Client: What surface of the target does this minibinder cover?

Consultant: It covers an exposed strand and the neighboring helices of a nucleotidyltransferase family protein from Mycobacteriales. Structures and binding outcomes here are computed, using an interface score rather than measurements.

Client: The target sequence is: SVRAGLAEADRMRADYAVLHVIDTPDVGPAVVARVLGRAVSSGSGLARAYFGDRPGHPVVIARRHWPALLKRLSGDRGAGDYLRDRPDVENVECGDLAGGQDIDEP

The 65-residue starting binder is: MTVRLKEINDPDTATFVDEDGNERVVKREDGLYVFPPDPDDPPAGPAYFDDPDSDDPIPIAVINV

Modelled complex:
Amino acid sequence: SVRAGLAEADRMRADYAVLHVIDTPDVGPAVVARVLGRAVSSGSGLARAYFGDRPGHPVVIARRHWPALLKRLSGDRGAGDYLRDRPDVENVECGDLAGGQDIDEP
Amino acid sequence: MTVRLKEINDPDTATFVDEDGNERVVKREDGLYVFPPDPDDPPAGPAYFDDPDSDDPIPIAVINV
Repeated sequence: SVRAGLAEADRMRADYAVLHVIDTPDVGPAVVARVLGRAVSSGSGLARAYFGDRPGHPVVIARRHWPALLKRLSGDRGAGDYLRDRPDVENVECGDLAGGQDIDEP
Repeated sequence: MTVRLKEINDPDTATFVDEDGNERVVKREDGLYVFPPDPDDPPAGPAYFDDPDSDDPIPIAVINV
């Protein structure tokens, strides 16, 4: 689904893709905006939400990374692997905005 | 379904228009104007981020994973 989403993001000419998990209703617009703002202000254009010591969603990925991400999605790799291998991803603490609830265990 | 940003009406709302010409007003939440996604889950929905350091909203795509 990430592959299909990035193709649609390219078609609509988006500058950033926000990977969002439907099953986390407590992760609302405030969390998205914080992570986006950090990605936009960063040199890497990469940011991901953290809730304490647990990485989560949303994940924000600038357009320039989409070709490399798509190559990494081949086989059984996901977007999390791409971000984990990079030292320049903004790790954005969001526990205060989402009420700290993590309904889905990682 | 294709939607695009028609205008930002005021700091609190924006108007999106779909391919059929139907308009929908969307409320700004924390700097985001997000057209609500169809629950049958198109892979991405259009949205705009109103970055305080920029004069123009930043086009984003929200991808449901």

How do they meet?

Consultant: The binder's last strand pairs with the target through backbone hydrogen bonds from P59, A61, I63 and V65 to target D15, Y16, V18 and H20. Binder L32 and F49 cover the helix spanning target P29 to V40. Each variant is built on, and compared with, the best design so far: the template.

Client: What does G45R do?

Consultant: It is predicted to improve binding and becomes the template. Arginine, like glycine, only grazes target M12, but binder P43 gains contact with target G5 and E8, so the benefit may be indirect.

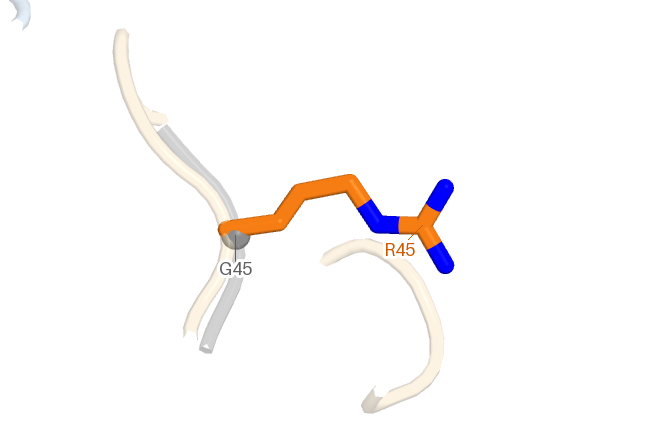
G45R is shown with the old residue gray and the new orange; target residues, otherwise blue, are too distant to appear. Each close-up shows one of several predicted models, with close polar atoms joined by dashes; the discussion ignores those that don't recur across predictions.

Client: And D30L/P59N/I63E?

Consultant: This is predicted to weaken binding greatly, and no reliable complex emerges. Binder I63 normally nestles against target G5, L6 and L19, where a charge would plausibly be costly, though the other replacements may contribute.

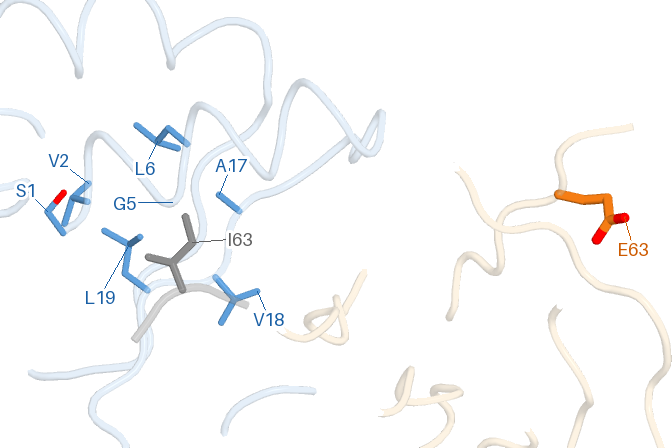
I63E, overlaid on the template's pose, beside target G5, L6 and L19.

Client: How does T2S/E29P/P59T fare?

Consultant: It is inferior by the score. Binder T59 keeps backbone bonding but packs less against target D15, while binder D30 loses touch with target P29. No single cause is isolated.

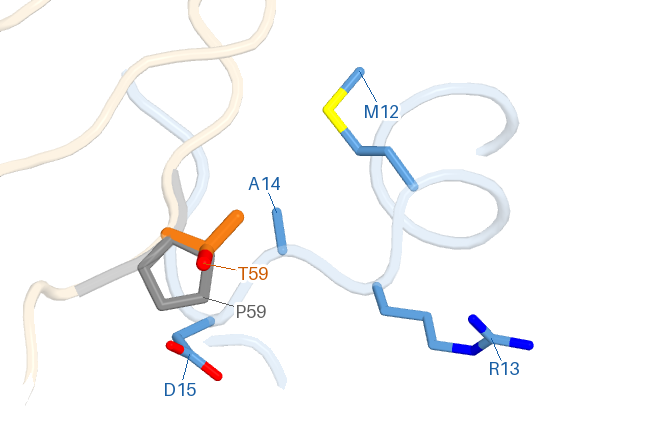
P59T with target M12, R13, A14 and D15.

Client: What about V3A/D51Y/I60V?

Consultant: The trio is predicted to boost binding and is carried forward. Binder D51 only brushes target V40, whereas the larger tyrosine lies against G37, V40 and S41. Binder V60 keeps target Y16 and L36 and adds V18. Binder position 3 makes no lasting contact.

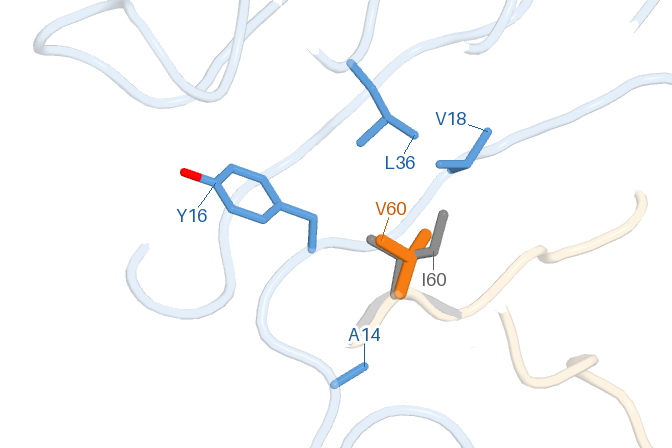
I60V with target Y16, V18 and L36.

Client: What if Y51D/V60I reverses two of those?

Consultant: The reversal is predicted to be tolerated, with little change, so the template stays. Aspartate gives up the tyrosine's helix contacts, and isoleucine touches the same residues as valine. Those contacts therefore don't readily explain the preceding gain.

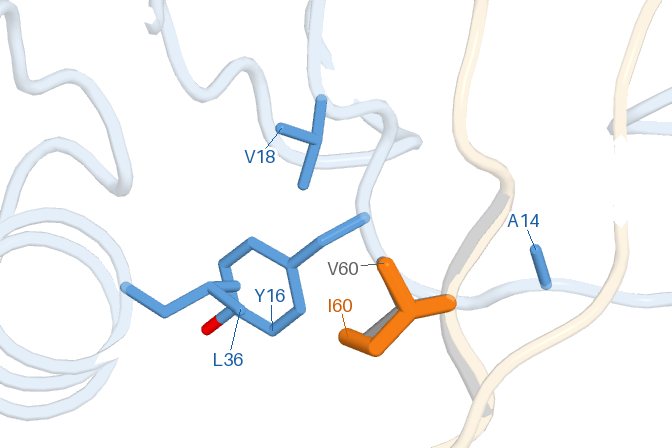
V60I with target Y16, V18 and L36.

Client: And Y48I/F49K/N64L?

Consultant: It is predicted to be severely damaging, leaving the binder's placement uncertain. Binder F49 rests on target A33, L36 and G37, a nonpolar patch that probably suits lysine poorly, although that replacement isn't tested alone.

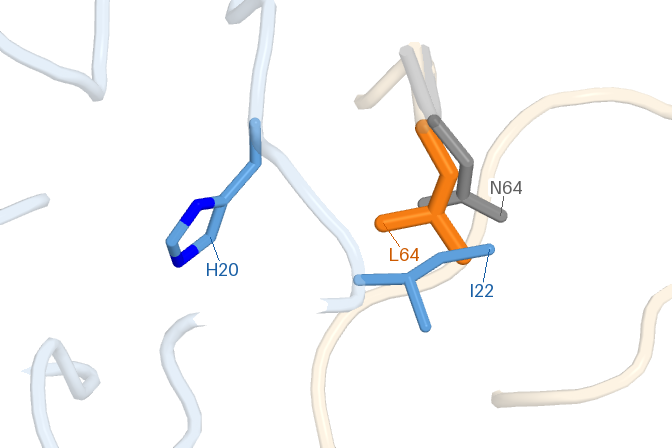
N64L with target H20 and I22.

Client: What does V62N do by itself?

Consultant: It is predicted to diminish binding sharply, with no dependable docking. Binder V62 only skims target V18 and H20, so contacts explain little. Valine favors strands far more than asparagine does and may keep the pairing strand in shape.

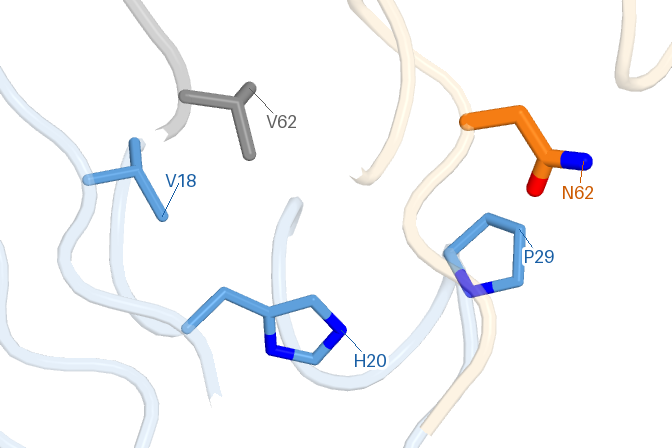
V62N, overlaid on the template's pose, near target V18, H20 and P29.

Client: How about E29D/Y51W/N64S?

Consultant: By the score it is far inferior, and its bound arrangement is unresolved. In the template, binder E29 touches target P29, binder Y51 the same helix's far end, and binder N64 target I22. Shorter side chains or the bulkier ring could disturb these contacts.

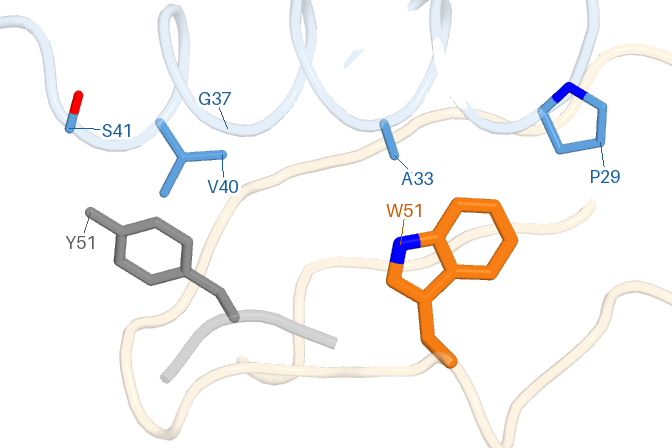
Y51W, overlaid on the template's pose, near target G37, V40 and S41.

Client: And K6A/F49Y/D56E?

Consultant: This variant is predicted to impair binding. Tyrosine meets target A33, L36 and G37 just as phenylalanine does, and the other positions stay off the interface. A hydroxyl may be unwelcome on that nonpolar patch, but the contacts don't settle it.

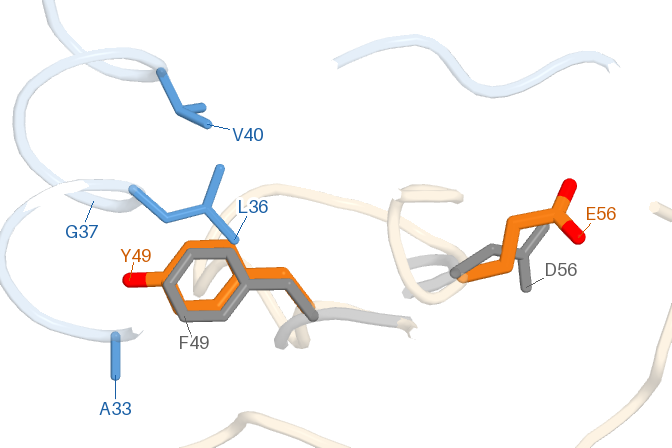
F49Y/D56E with target A33, L36, G37 and V40.

Client: What comes of D30M/A44Y/N64F?

Consultant: Predicted binding is essentially unchanged, and the template stands. Binder F64 reaches target H20 as well as I22. However, binder P43 loses target A4 and E8, and binder D41 approaches the like-charged E8, so gains and losses may cancel.

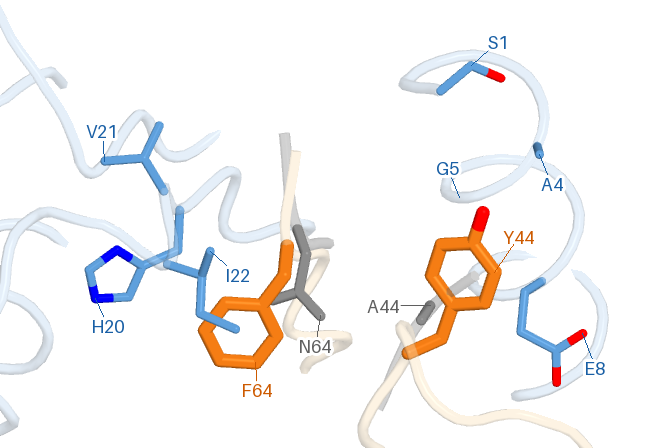
A44Y/N64F with target G5, E8, H20 and I22.

Client: And D30I/A44Y/P46I?

Consultant: These are predicted to weaken binding drastically, yielding no trustworthy complex. A44Y also appears in the preceding, tolerated variant, so suspicion falls more on isoleucine beside target P29 and A30, or on losing the rigid proline against target M12.

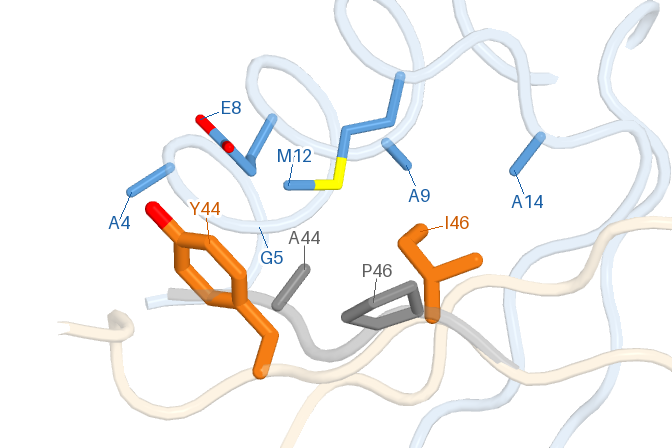
A44Y/P46I with target G5, E8 and M12.

Client: What about K27R/Y48F?

Consultant: The pair is predicted to be advantageous and joins the template. Neither strand position touches the target consistently, before or after, so contacts don't explain the gain.

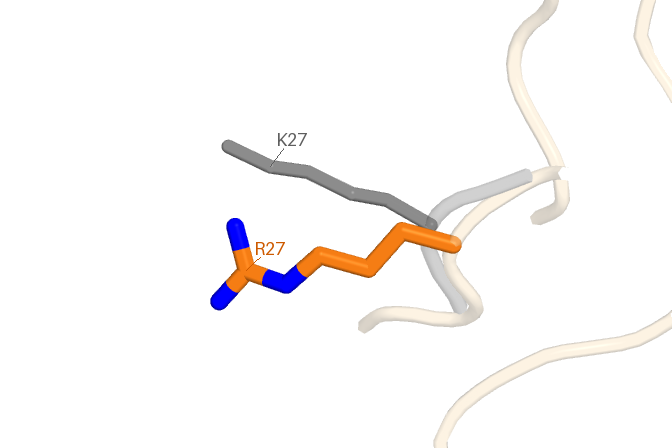
K27R, with no target residue near enough to draw.

Client: What does A61L do?

Consultant: It is predicted to diminish binding. Leucine keeps the backbone bonds and adds target E8 to alanine's contacts with A9 and M12. Yet binder P43 loses target A4, G5 and E8, and acidic binder D38 nears E8. The extra bulk may displace that binder loop.

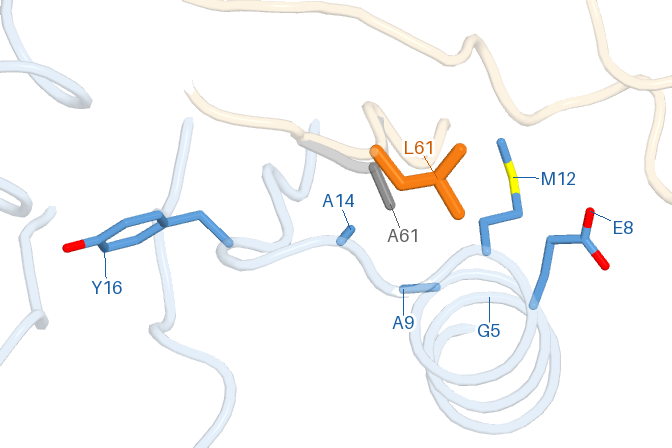
A61L with target E8, A9, M12 and Y16.

Client: And D41G/A61L/N64F?

Consultant: This combination is predicted to strengthen binding and becomes the template. Leucine behaves as before, so the difference lies with its companions, singly or together. Binder F64 spans target H20 and I22, where asparagine meets only I22. Binder G41 makes no steady contact, but may relax the loop and reduce negative charge near target E8.

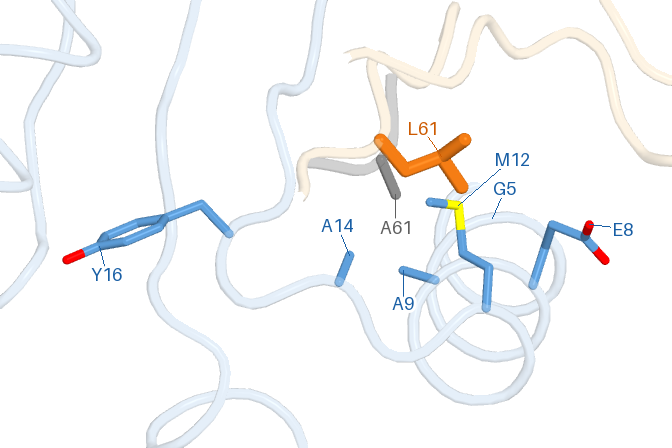
A61L with target G5, E8, A9 and M12.

Client: How does L32I/I63Q/V65Y fare?

Consultant: It is predicted to impair binding severely, and the binder cannot be placed reliably. All three alter nonpolar contacts: binder L32 with target P29, V32 and A33, binder I63 with target L6 and L19, and binder V65 with target V2 and L19. Polar glutamine is one plausible culprit.

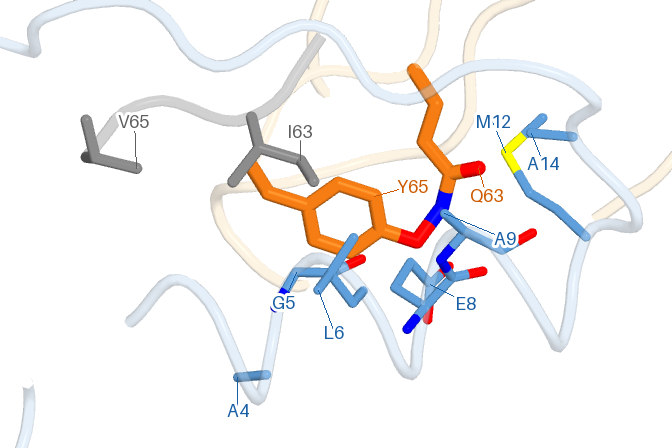
I63Q/V65Y, overlaid on the template's pose, with target G5, L6 and A9.

Client: What about P42L/I63L/F64A?

Consultant: It is far inferior by the score. Binder L63 keeps its backbone bonds but loses target L6, and binder A64 scarcely reaches target H20 and I22. Binder L42 retains target A4 and E8, so thinner packing along the strand seems the likelier cause.

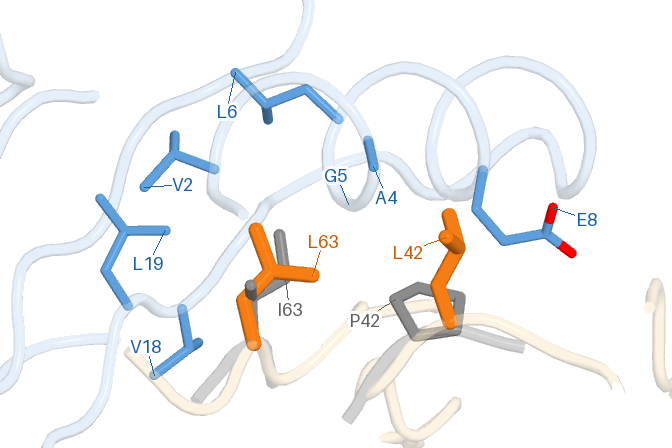
P42L/I63L with target A4, G5, L6, E8 and L19.

Client: And E29R/P42E/F49Y?

Consultant: This is predicted to be highly damaging, with no clear bound position. Glutamate replaces a proline that touches target E8, inviting repulsion. F49Y again accompanies a loss, and the charge reversal beside target P29 may also matter.

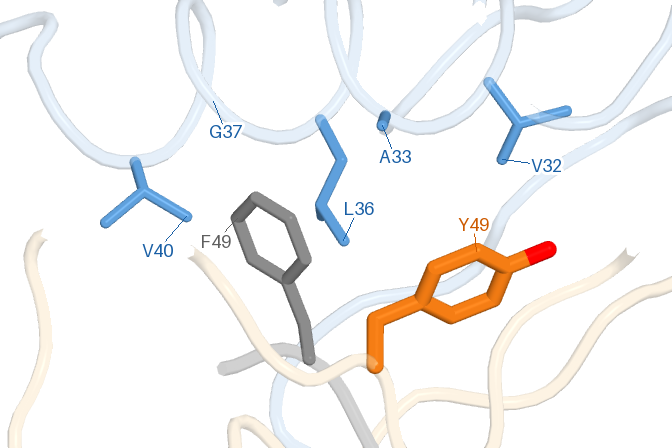
F49Y with target V32, A33, L36, G37 and V40.

Client: What does Y51L/I63F/V65L do?

Consultant: It is predicted to diminish binding greatly, and no convincing complex forms in the model. Larger side chains at binder 63 and 65 may crowd the surface around target L19, though the lost tyrosine contacts with target G37 and V40 could contribute.

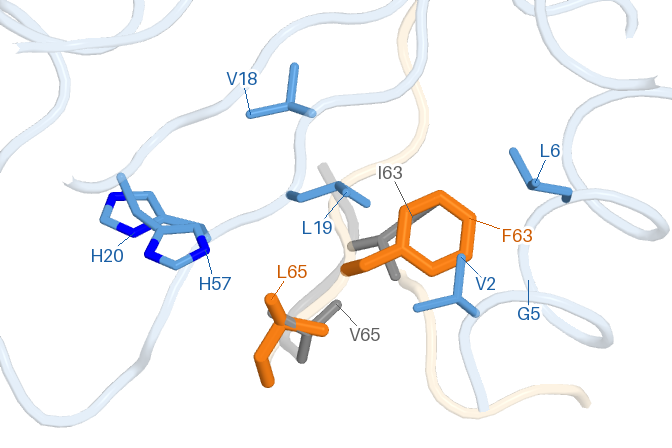
I63F/V65L with target V2, G5, L6 and L19.

Client: Which design is best overall?

Consultant: The template carrying V3A/K27R/D41G/G45R/Y48F/D51Y/I60V/A61L/N64F, which is far superior to the start by the score and has a confidently modelled interface.

Its sequence is: MTARLKEINDPDTATFVDEDGNERVVRREDGLYVFPPDPDGPPARPAFFDYPDSDDPIPVLVIFV

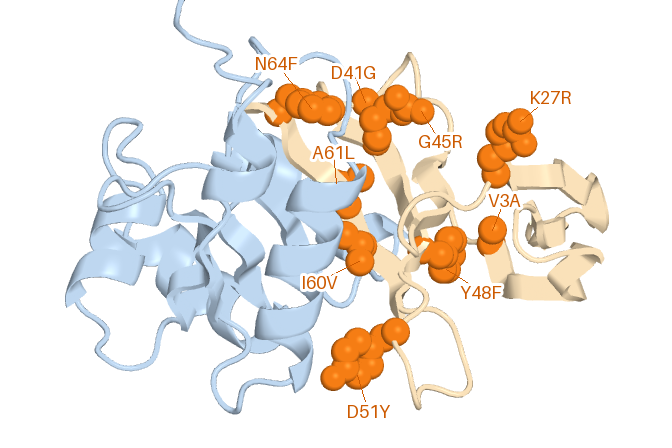
The final complex, with the target pale blue, the binder pale orange and side chains that differ from the start as orange spheres.

Client: So what does this target want from a binder?

Consultant: The predictions favor a nonpolar strand whose positions 59, 61, 63 and 65 hydrogen-bond to the backbone of target D15, Y16, V18 and H20. They favor valine at binder 62 and isoleucine at 63, against target G5, L6 and L19. Every variant altering 63 fares far worse, although none alters it alone. An aromatic ring at binder 64 appears to suit target H20 and I22, while leucine at 61 comes out ahead only alongside D41G/N64F.

Over the helix from target P29 to V40, they favor hydrophobic binder L32 and F49, with valine or isoleucine at 60; tyrosine at 51 seems optional. They argue against asparagine at binder 62 and, more tentatively, against polar groups at 49, polar or reshaped side chains at 63, and added negative charge near target E8.